User: What surface does this 66-residue minibinder cover on its target, a deazaflavin-dependent nitroreductase family protein from Mycobacteriaceae?

Target: MTQPPDIETTKAFNVKVADEFRANDGKVGAFEGNELLLLTTTGAKSGEPRLSPLSCKRIDGKLVVIGGYGGADVNPAWVHNLRANPRAHVELGCESFDVTARELLGDERESILPKVIAIAPQFADFQANVSRVIPIFELDKA

Starting binder: QSEEEARERFEEFFELYVEALKEKGKKMSKRDKKFFKAGAKMSSSSMIQFMIDFLQMVSEDYYYYR

The two are predicted to dock like this:
């Protein structure tokens, strides 16, 4: 496994993705075929707005985001942020709206897992290779 | 998604990174070259996932440096 690229440049990359997203009604050419959203959370430590471009899934008419973090054995910061403050803002397509994030746990998580795996087969592999329980959040429009 | 489409998306993905390098006044490092070469050798389905994983990987660092 190779090490990831330069962090400073990779942050600039994500800013470019967000800029293209906003300029093109939520479409980013390199990610065609994969629906993206921009999630703005409140930083759990800083209280500052934090923007995260994420792949999202639609399951049973609900928006779902998954804390897979590329199979890393730590949660992404937006998971920690949502757990501290579930209010967030979503940009999706050409729309913007506030959401309340709800973590799917227990029986509810178990019921949705087959649907998650059906649309994102890599999830099963990620979960098998990390010690953490990969978080799943439903984003409910406020 | 066909192999040709996946390769085209990967090229666009790589071009975005090259543009980010230019904005930072940097050149492609040996580490960067190794990383993107590994992605370019993947099957089409793995290549798409490599790109999605890359996107999520860096959103964390954005918070810690702002």
């Amino acid at each position: 496994m190779t090490q990831p690229p330069d962090i400073e440049t990779t942050k600039a990359f994500n800013v470019k993705v967000a800029d293209e997203f906003r300029a093109n009604d939520g479409k980013v050419g390199a990610f065609e075929g994969n629906e993206l959203l921009l999630l703005t959370t409140t930083g759990a430590k800083s209280g500052e707005p934090r923007l995260s471009p994420l792949s999202c899934k639609r399951i049973d008419g609900k928006l779902v985001v998954i804390g897979g973090y590329g199979g890393a054995d730590v949660n992404p910061a937006w998971v920690h942020n949502l757990r501290a403050n579930p209010r967030a803002h979503v940009e999706l397509g050409c729309e913007s709206f506030d959401v309340t994030a709800r973590e799917l746990l227990g029986d509810e998580r178990e019921s949705i897992l087959p649907k998650v795996i059906a649309i994102a087969p890599q999830f099963a592999d990620f979960q098998a290779n990390v010690s953490r329980v990969i978080p799943i959040f439903e984003l409910d429009k406020a | 998604q066909s192999e040709e489409e996946a390769r085209e998306r990967f090229e666009e993905f790589f071009e975005l990174y090259v543009e980010a390098l230019k904005e930072k006044g940097k050149k492609m490092s040996k580490r960067d070259k190794k990383f993107f070469k590994a992605g370019a050798k993947m099957s089409s389905s793995s290549m798409i996932q490599f790109m999605i994983d890359f996107l999520q990987m860096v959103s964390e660092d954005y918070y810690y440096y702002r």

Reply: Its three helices cover the target's proline-containing N-terminal stretch, the helix that follows, and neighbouring loops and strands. All structures and binding outcomes here are computed rather than measured.

User: How does Glu12Phe affect the favourability of binding?

Reply: It is predicted to go down. Glu12, in the binder's first helix, touches target Ala30 and hydrogen-bonds to its backbone. Phenylalanine keeps the touch but cannot make that bond, a likely cost even though binder Arg9 gains a bond to the backbone of target Glu32. The starting design remains the running best.

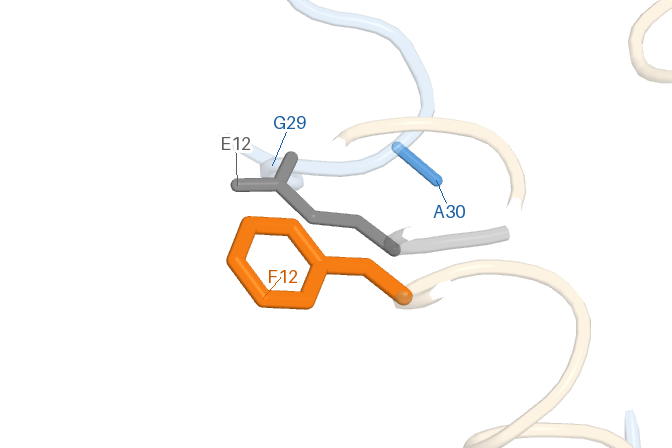
Glu12Phe beside target Gly29 and Ala30, with the old side chain gray, the new one orange and target residues blue. The close-ups each come from a single predicted structure, whose polar contacts are dashed; the text goes by what most predictions agree on, which may be fewer bonds.

User: So if I introduce Phe13Trp, does binding go down?

Reply: Yes, predicted binding drops sharply. Binder Phe13, in the first helix, rests against the target's own Phe13. With tryptophan no reliable complex emerges, so it is only an inference that the larger ring fits poorly.

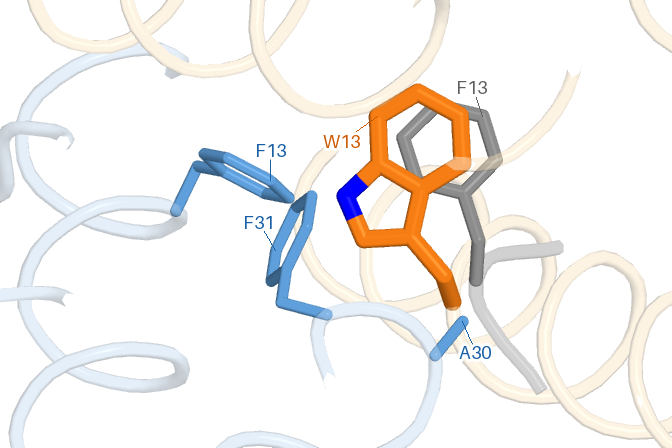
Binder Phe13Trp near target Phe13, Ala30 and Phe31.

User: How would you describe the impact of Phe35Ile?

Reply: Strongly negative, by prediction. Phe35, in the binder's second helix, lies on target Pro4 and Pro5, whereas the variant cannot be placed with confidence. Aromatic faces stack well on proline rings, which branched isoleucine may be unable to imitate.

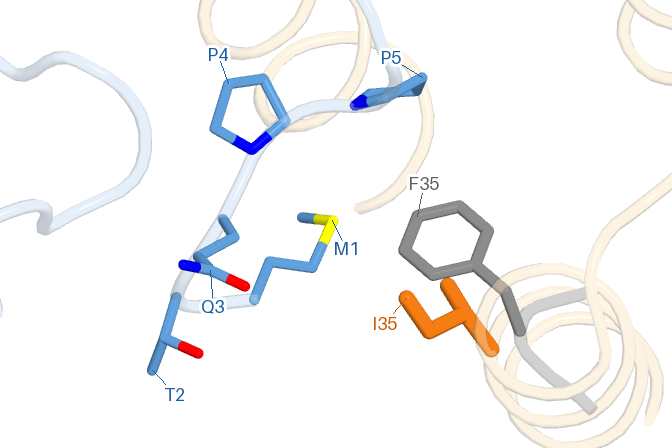
Phe35Ile beside the target's N-terminus, including Pro4 and Pro5.

User: Characterise the binding outcome of Leu55Lys.

Reply: Severely impaired binding is predicted. From the binder's third helix, Leu55 nestles among target Val17, Phe31, Leu36 and Pro53, while its backbone bonds to target Asn14. The variant has no dependable binding mode, probably because burying a charge in this greasy pocket is costly.

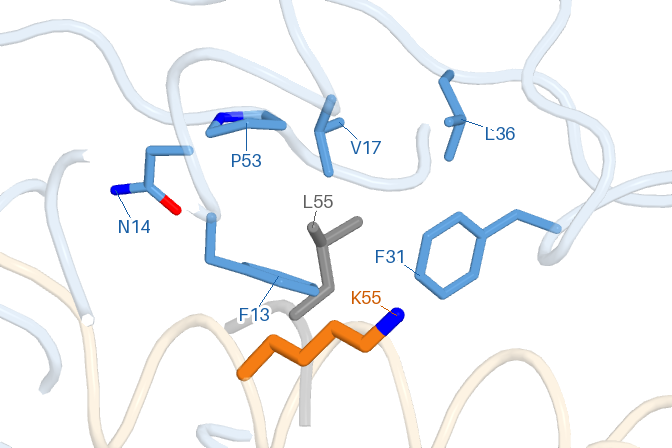
Leu55Lys among target Val17, Phe31, Leu36 and Pro53.

User: What does Phe54Ser do to the favourability of binding?

Reply: It falls steeply in the prediction. Binder Phe54, also in the third helix, spans target Pro5, Thr10 and Phe13. Small, polar serine would presumably leave that space unfilled, though the variant's placement is too uncertain to tell.

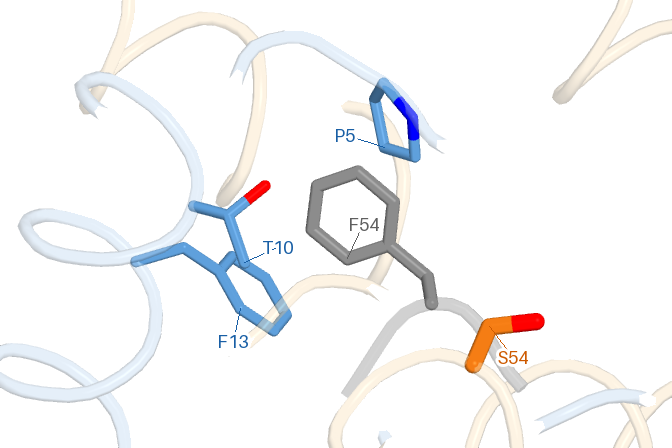
Phe54Ser with target Pro5, Thr10 and Phe13.

User: Does binding go down with Asp32Glu?

Reply: No, it is expected to hold about steady. Either acid in the binder's second helix bonds to the backbone of target Asp6. The longer glutamate also reaches target Pro5, and binder Lys26 settles against target Asp6, but binder Phe54 leaves target Thr10. These shifts may cancel, and the substitution is not kept.

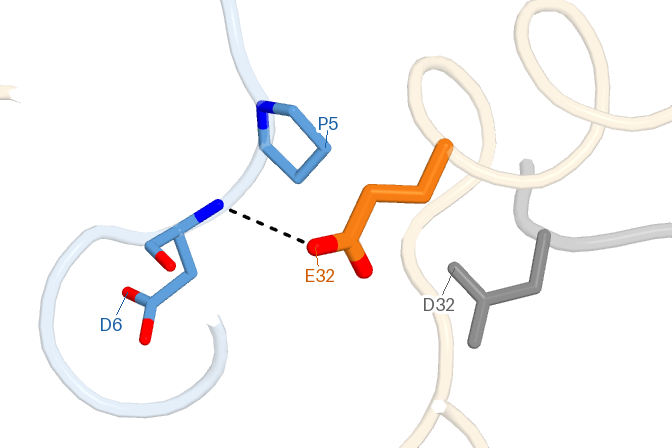
Asp32Glu next to target Pro5 and Asp6.

User: What impact does Phe35Gln have?

Reply: A strongly negative one, as modelled. The binder again gives up the ring lying on target Pro4 and Pro5, and no trustworthy arrangement remains. Since polar glutamine and hydrophobic isoleucine both fare badly, the flat aromatic face seems to be what matters.

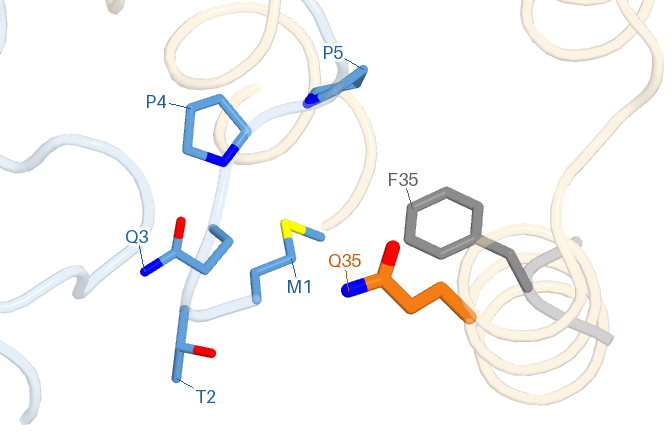
Phe35Gln alongside target Met1 through Pro5.

User: Characterise the outcome of Ile48Val.

Reply: Predicted binding is greatly impaired. Ile48, in the binder's third helix, only grazes target Asn34, yet trimming one carbon leaves the complex unresolved. The contacts do not explain this.

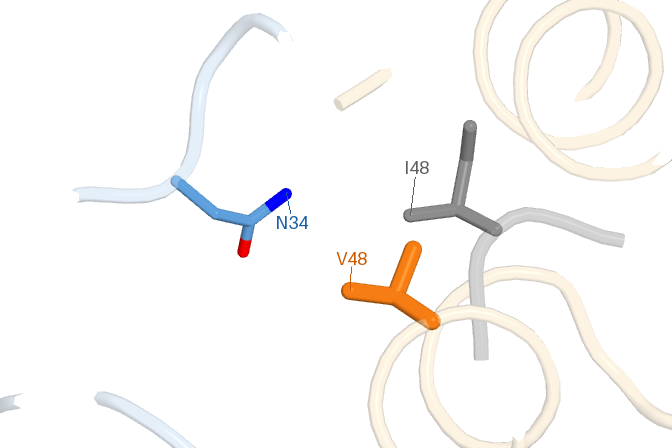
Ile48Val near target Asn34.

User: How is the favourability of binding affected by Val58Ala?

Reply: It is predicted to go up. Val58, in the binder's third helix, touches target Thr10, while alanine has no consistent partner at this step. Elsewhere, binder Gln56 gains a hydrogen bond to target Trp78, and binder Lys26 rests against target Asp6. The smaller side chain may let the binder seat itself better. This becomes the running best, so Val58Ala is carried forward.

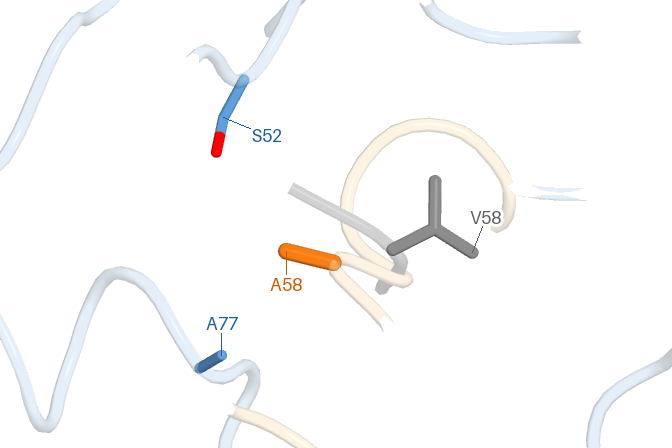
Val58Ala near target Ser52 and Ala77, with the old binder laid onto the new pose.

User: If I add Asp61Asn, does binding go down?

Reply: Yes, it drops in the prediction. Asp61, in the binder's tail, forms a salt bridge with target Arg50 and a hydrogen bond with target Asn81. Neutral asparagine merely brushes target Ile7 and Arg50, suggesting that the charge matters here. Binder Gln56 also loses its bond to target Trp78.

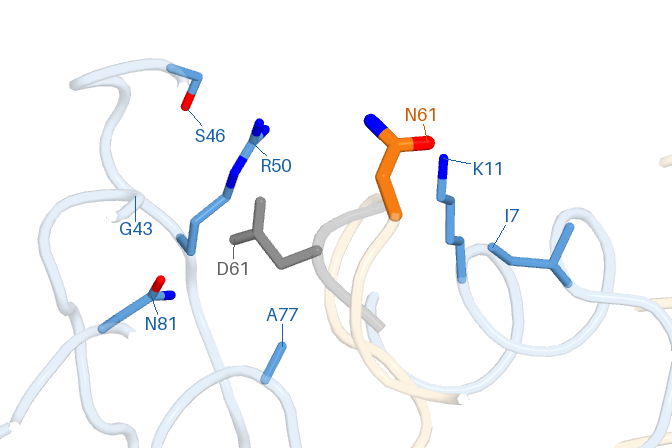
Asp61Asn amid target residues including Ile7, Arg50 and Asn81.

User: How would you describe the impact of Glu60Asp?

Reply: Negligible, going by the prediction. In the running best, Glu60 of the binder's tail forms a salt bridge with target Lys11. The shorter aspartate still touches that lysine without the bridge, so this pairing seems to add little. Glutamate stays.

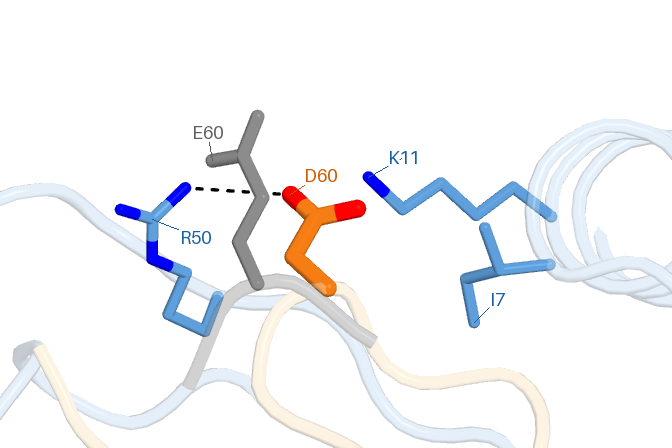
Glu60Asp with target Ile7, Lys11 and Arg50.

User: Characterise binding after Asp53Trp.

Reply: It is predicted to be impaired. Asp53, in the binder's third helix, lies against target Tyr69 and Gly70 and bonds to the latter's backbone. Tryptophan also reaches target Gly68 and Phe126 but forfeits that bond, and binder Gln56 loses its bond to target Trp78. The wider coverage apparently fails to repay these losses.

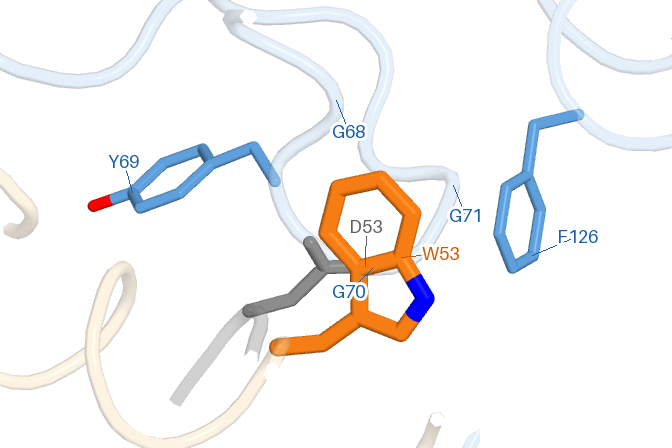
Asp53Trp by target Gly68, Tyr69, Gly70 and Phe126.

User: How does Arg9Val affect the thermodynamics of binding?

Reply: Binding is computed to be far less favourable. Arg9, in the binder's first helix, bonds to the backbone of target Gly29 and leans on target Ala30. Valine has neither the reach nor a side-chain donor, which may be why no convincing complex appears.

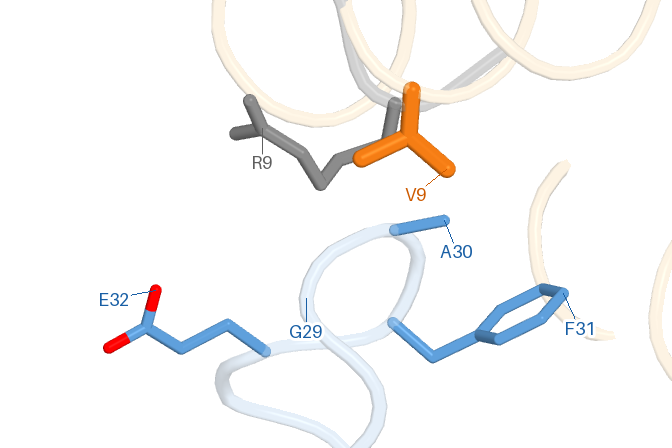
Arg9Val beside target Gly29 through Glu32.

User: So if I introduce Lys26Leu, does binding go down?

Reply: Yes, a large drop is predicted. Lys26, in the loop after the binder's first helix, forms salt bridges with target Asp6 and Glu8. Leucine touches target Glu8 and Thr9 but offers this acidic patch no countercharge, the likeliest cause. Other contacts rearrange too, with binder Arg9 losing its bond to target Gly29.

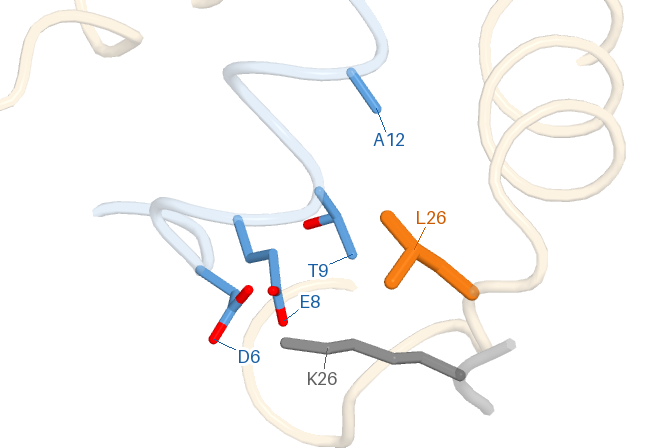
Lys26Leu near target Asp6, Glu8, Thr9 and Ala12.

User: What is the impact of Ser59Trp?

Reply: Strongly negative, the prediction suggests. Ser59, just past the binder's third helix, skims target Ile7, and tryptophan only skims target Tyr69. The harm may be indirect, since binder Asp61 loses its salt bridge to target Arg50 and binder Phe13 parts from target Phe31.

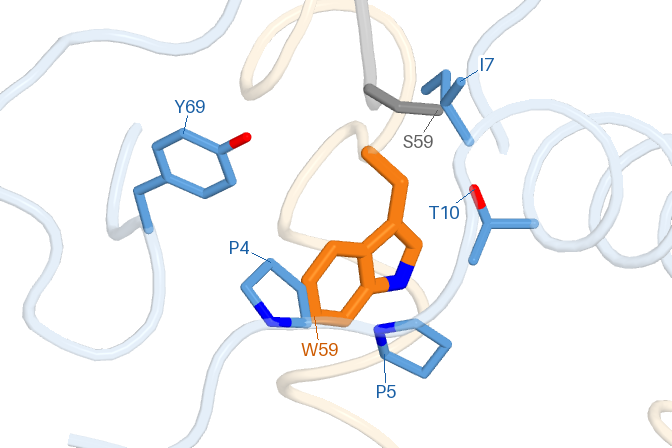
Ser59Trp near target Ile7 and Tyr69, with the old binder laid onto the new pose.

User: Characterise the binding outcome of Leu16Arg.

Reply: Heavily impaired binding is expected. Leu16, in the binder's first helix, sits against target Phe13, while the arginine variant cannot be reliably positioned. A long, positive side chain plausibly suits neither that ring nor nearby target Lys16.

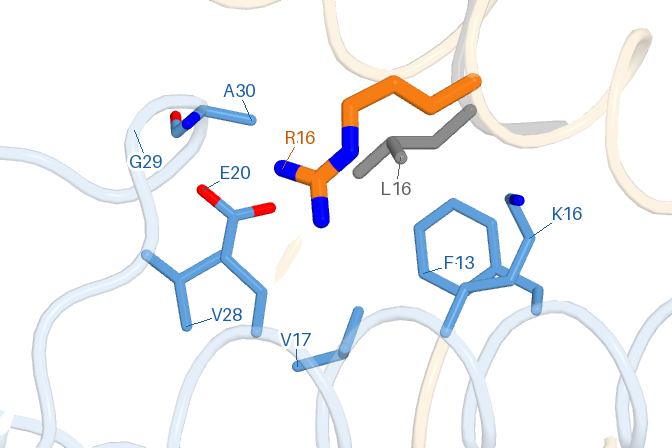
Leu16Arg near target Phe13, Lys16 and Val17, with the variant laid onto the earlier design's pose.

User: How is the favourability of binding affected by Leu16Ile?

Reply: It goes up, as modelled. Isoleucine keeps the contact with target Phe13 and adds target Lys16. Binder Ala20 also meets that lysine and binder Phe36 meets target Pro5, although binder Glu19 loses its salt bridge to target Lys16. Given the arginine result, this site appears to want a hydrophobic side chain, with branching tuning the fit. Leu16Ile joins Val58Ala in the running best.

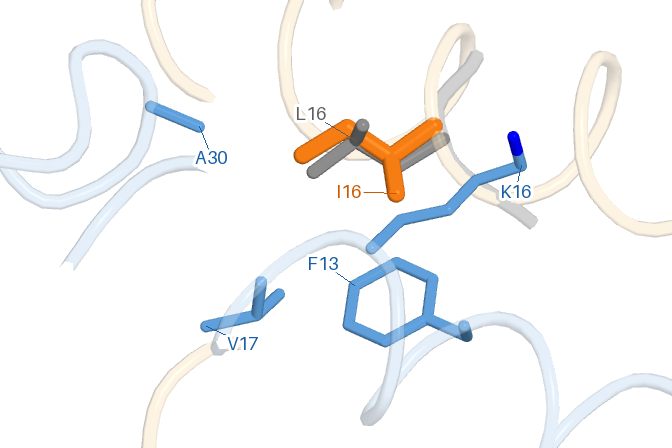
Leu16Ile with target Phe13, Lys16, Val17 and Ala30.

User: Does adding Leu21Arg make binding go down?

Reply: Yes, predicted binding falls a long way. Leu21, in the binder's first helix, touches target Thr9. Arginine keeps that contact, hydrogen-bonds to the threonine and forms a salt bridge with target Asp6. However, binder Asp32 loses its bond to that aspartate's backbone, and binder Phe36 leaves target Pro5. The new interactions seem to displace more useful ones.

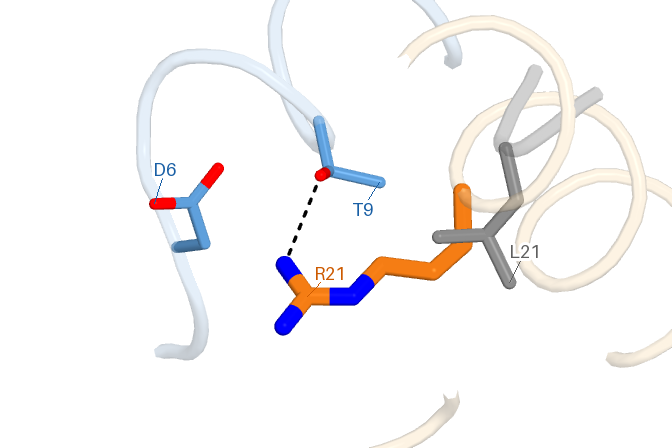
Leu21Arg beside target Asp6 and Thr9.

User: How would you describe the impact of Glu19Asp?

Reply: It is predicted to be negligible. Both acids at this position in the binder's first helix rest against target Lys16, so the extra length appears unimportant. The running best keeps glutamate.

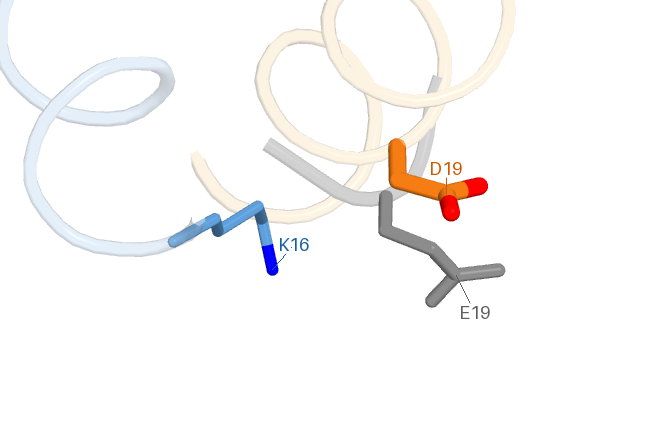
Glu19Asp next to target Lys16.

User: Which design is best overall?

Reply: Leu16Ile+Val58Ala, which is predicted to bind far better than the start. Its modelled interface is well defined, and here binder Ala58 does touch target Thr10 and Asn14.

Final binder: QSEEEARERFEEFFEIYVEALKEKGKKMSKRDKKFFKAGAKMSSSSMIQFMIDFLQMASEDYYYYR

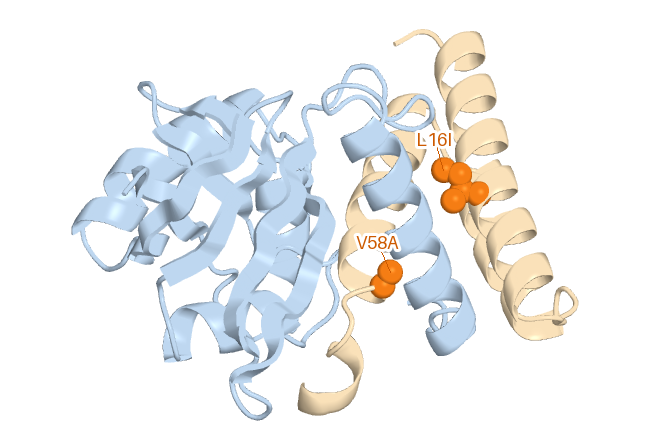
The whole final complex, with the target pale blue, the binder pale orange and the Leu16Ile+Val58Ala side chains as orange spheres.

User: What does this target want from a binder?

Reply: The predictions favour a closely fitted hydrophobic centre. Binder Phe13, Ile16 and Phe54 gather around target Phe13, binder Leu55 fills the pocket by target Val17, Phe31 and Pro53, and binder Phe35 lays an aromatic face on target Pro4 and Pro5. They also prefer alanine at binder position 58 and isoleucine at 48, in each case over valine.

Around that centre, they favour specific polar partners: binder Arg9 and Glu12 for the backbone of target Gly29 and Ala30, binder Lys26 for target Asp6 and Glu8, and binder Asp53 for target Gly70. Binder position 61 does better as aspartate than asparagine, although the tail's contacts vary between models, while positions 19, 32 and 60 accept either acid.

They argue against putting positive charges at binder positions 16, 21 and 55, placing tryptophan at 13, 53 or 59, and trading the polar anchors for hydrophobic side chains, even when the replacement makes new contacts.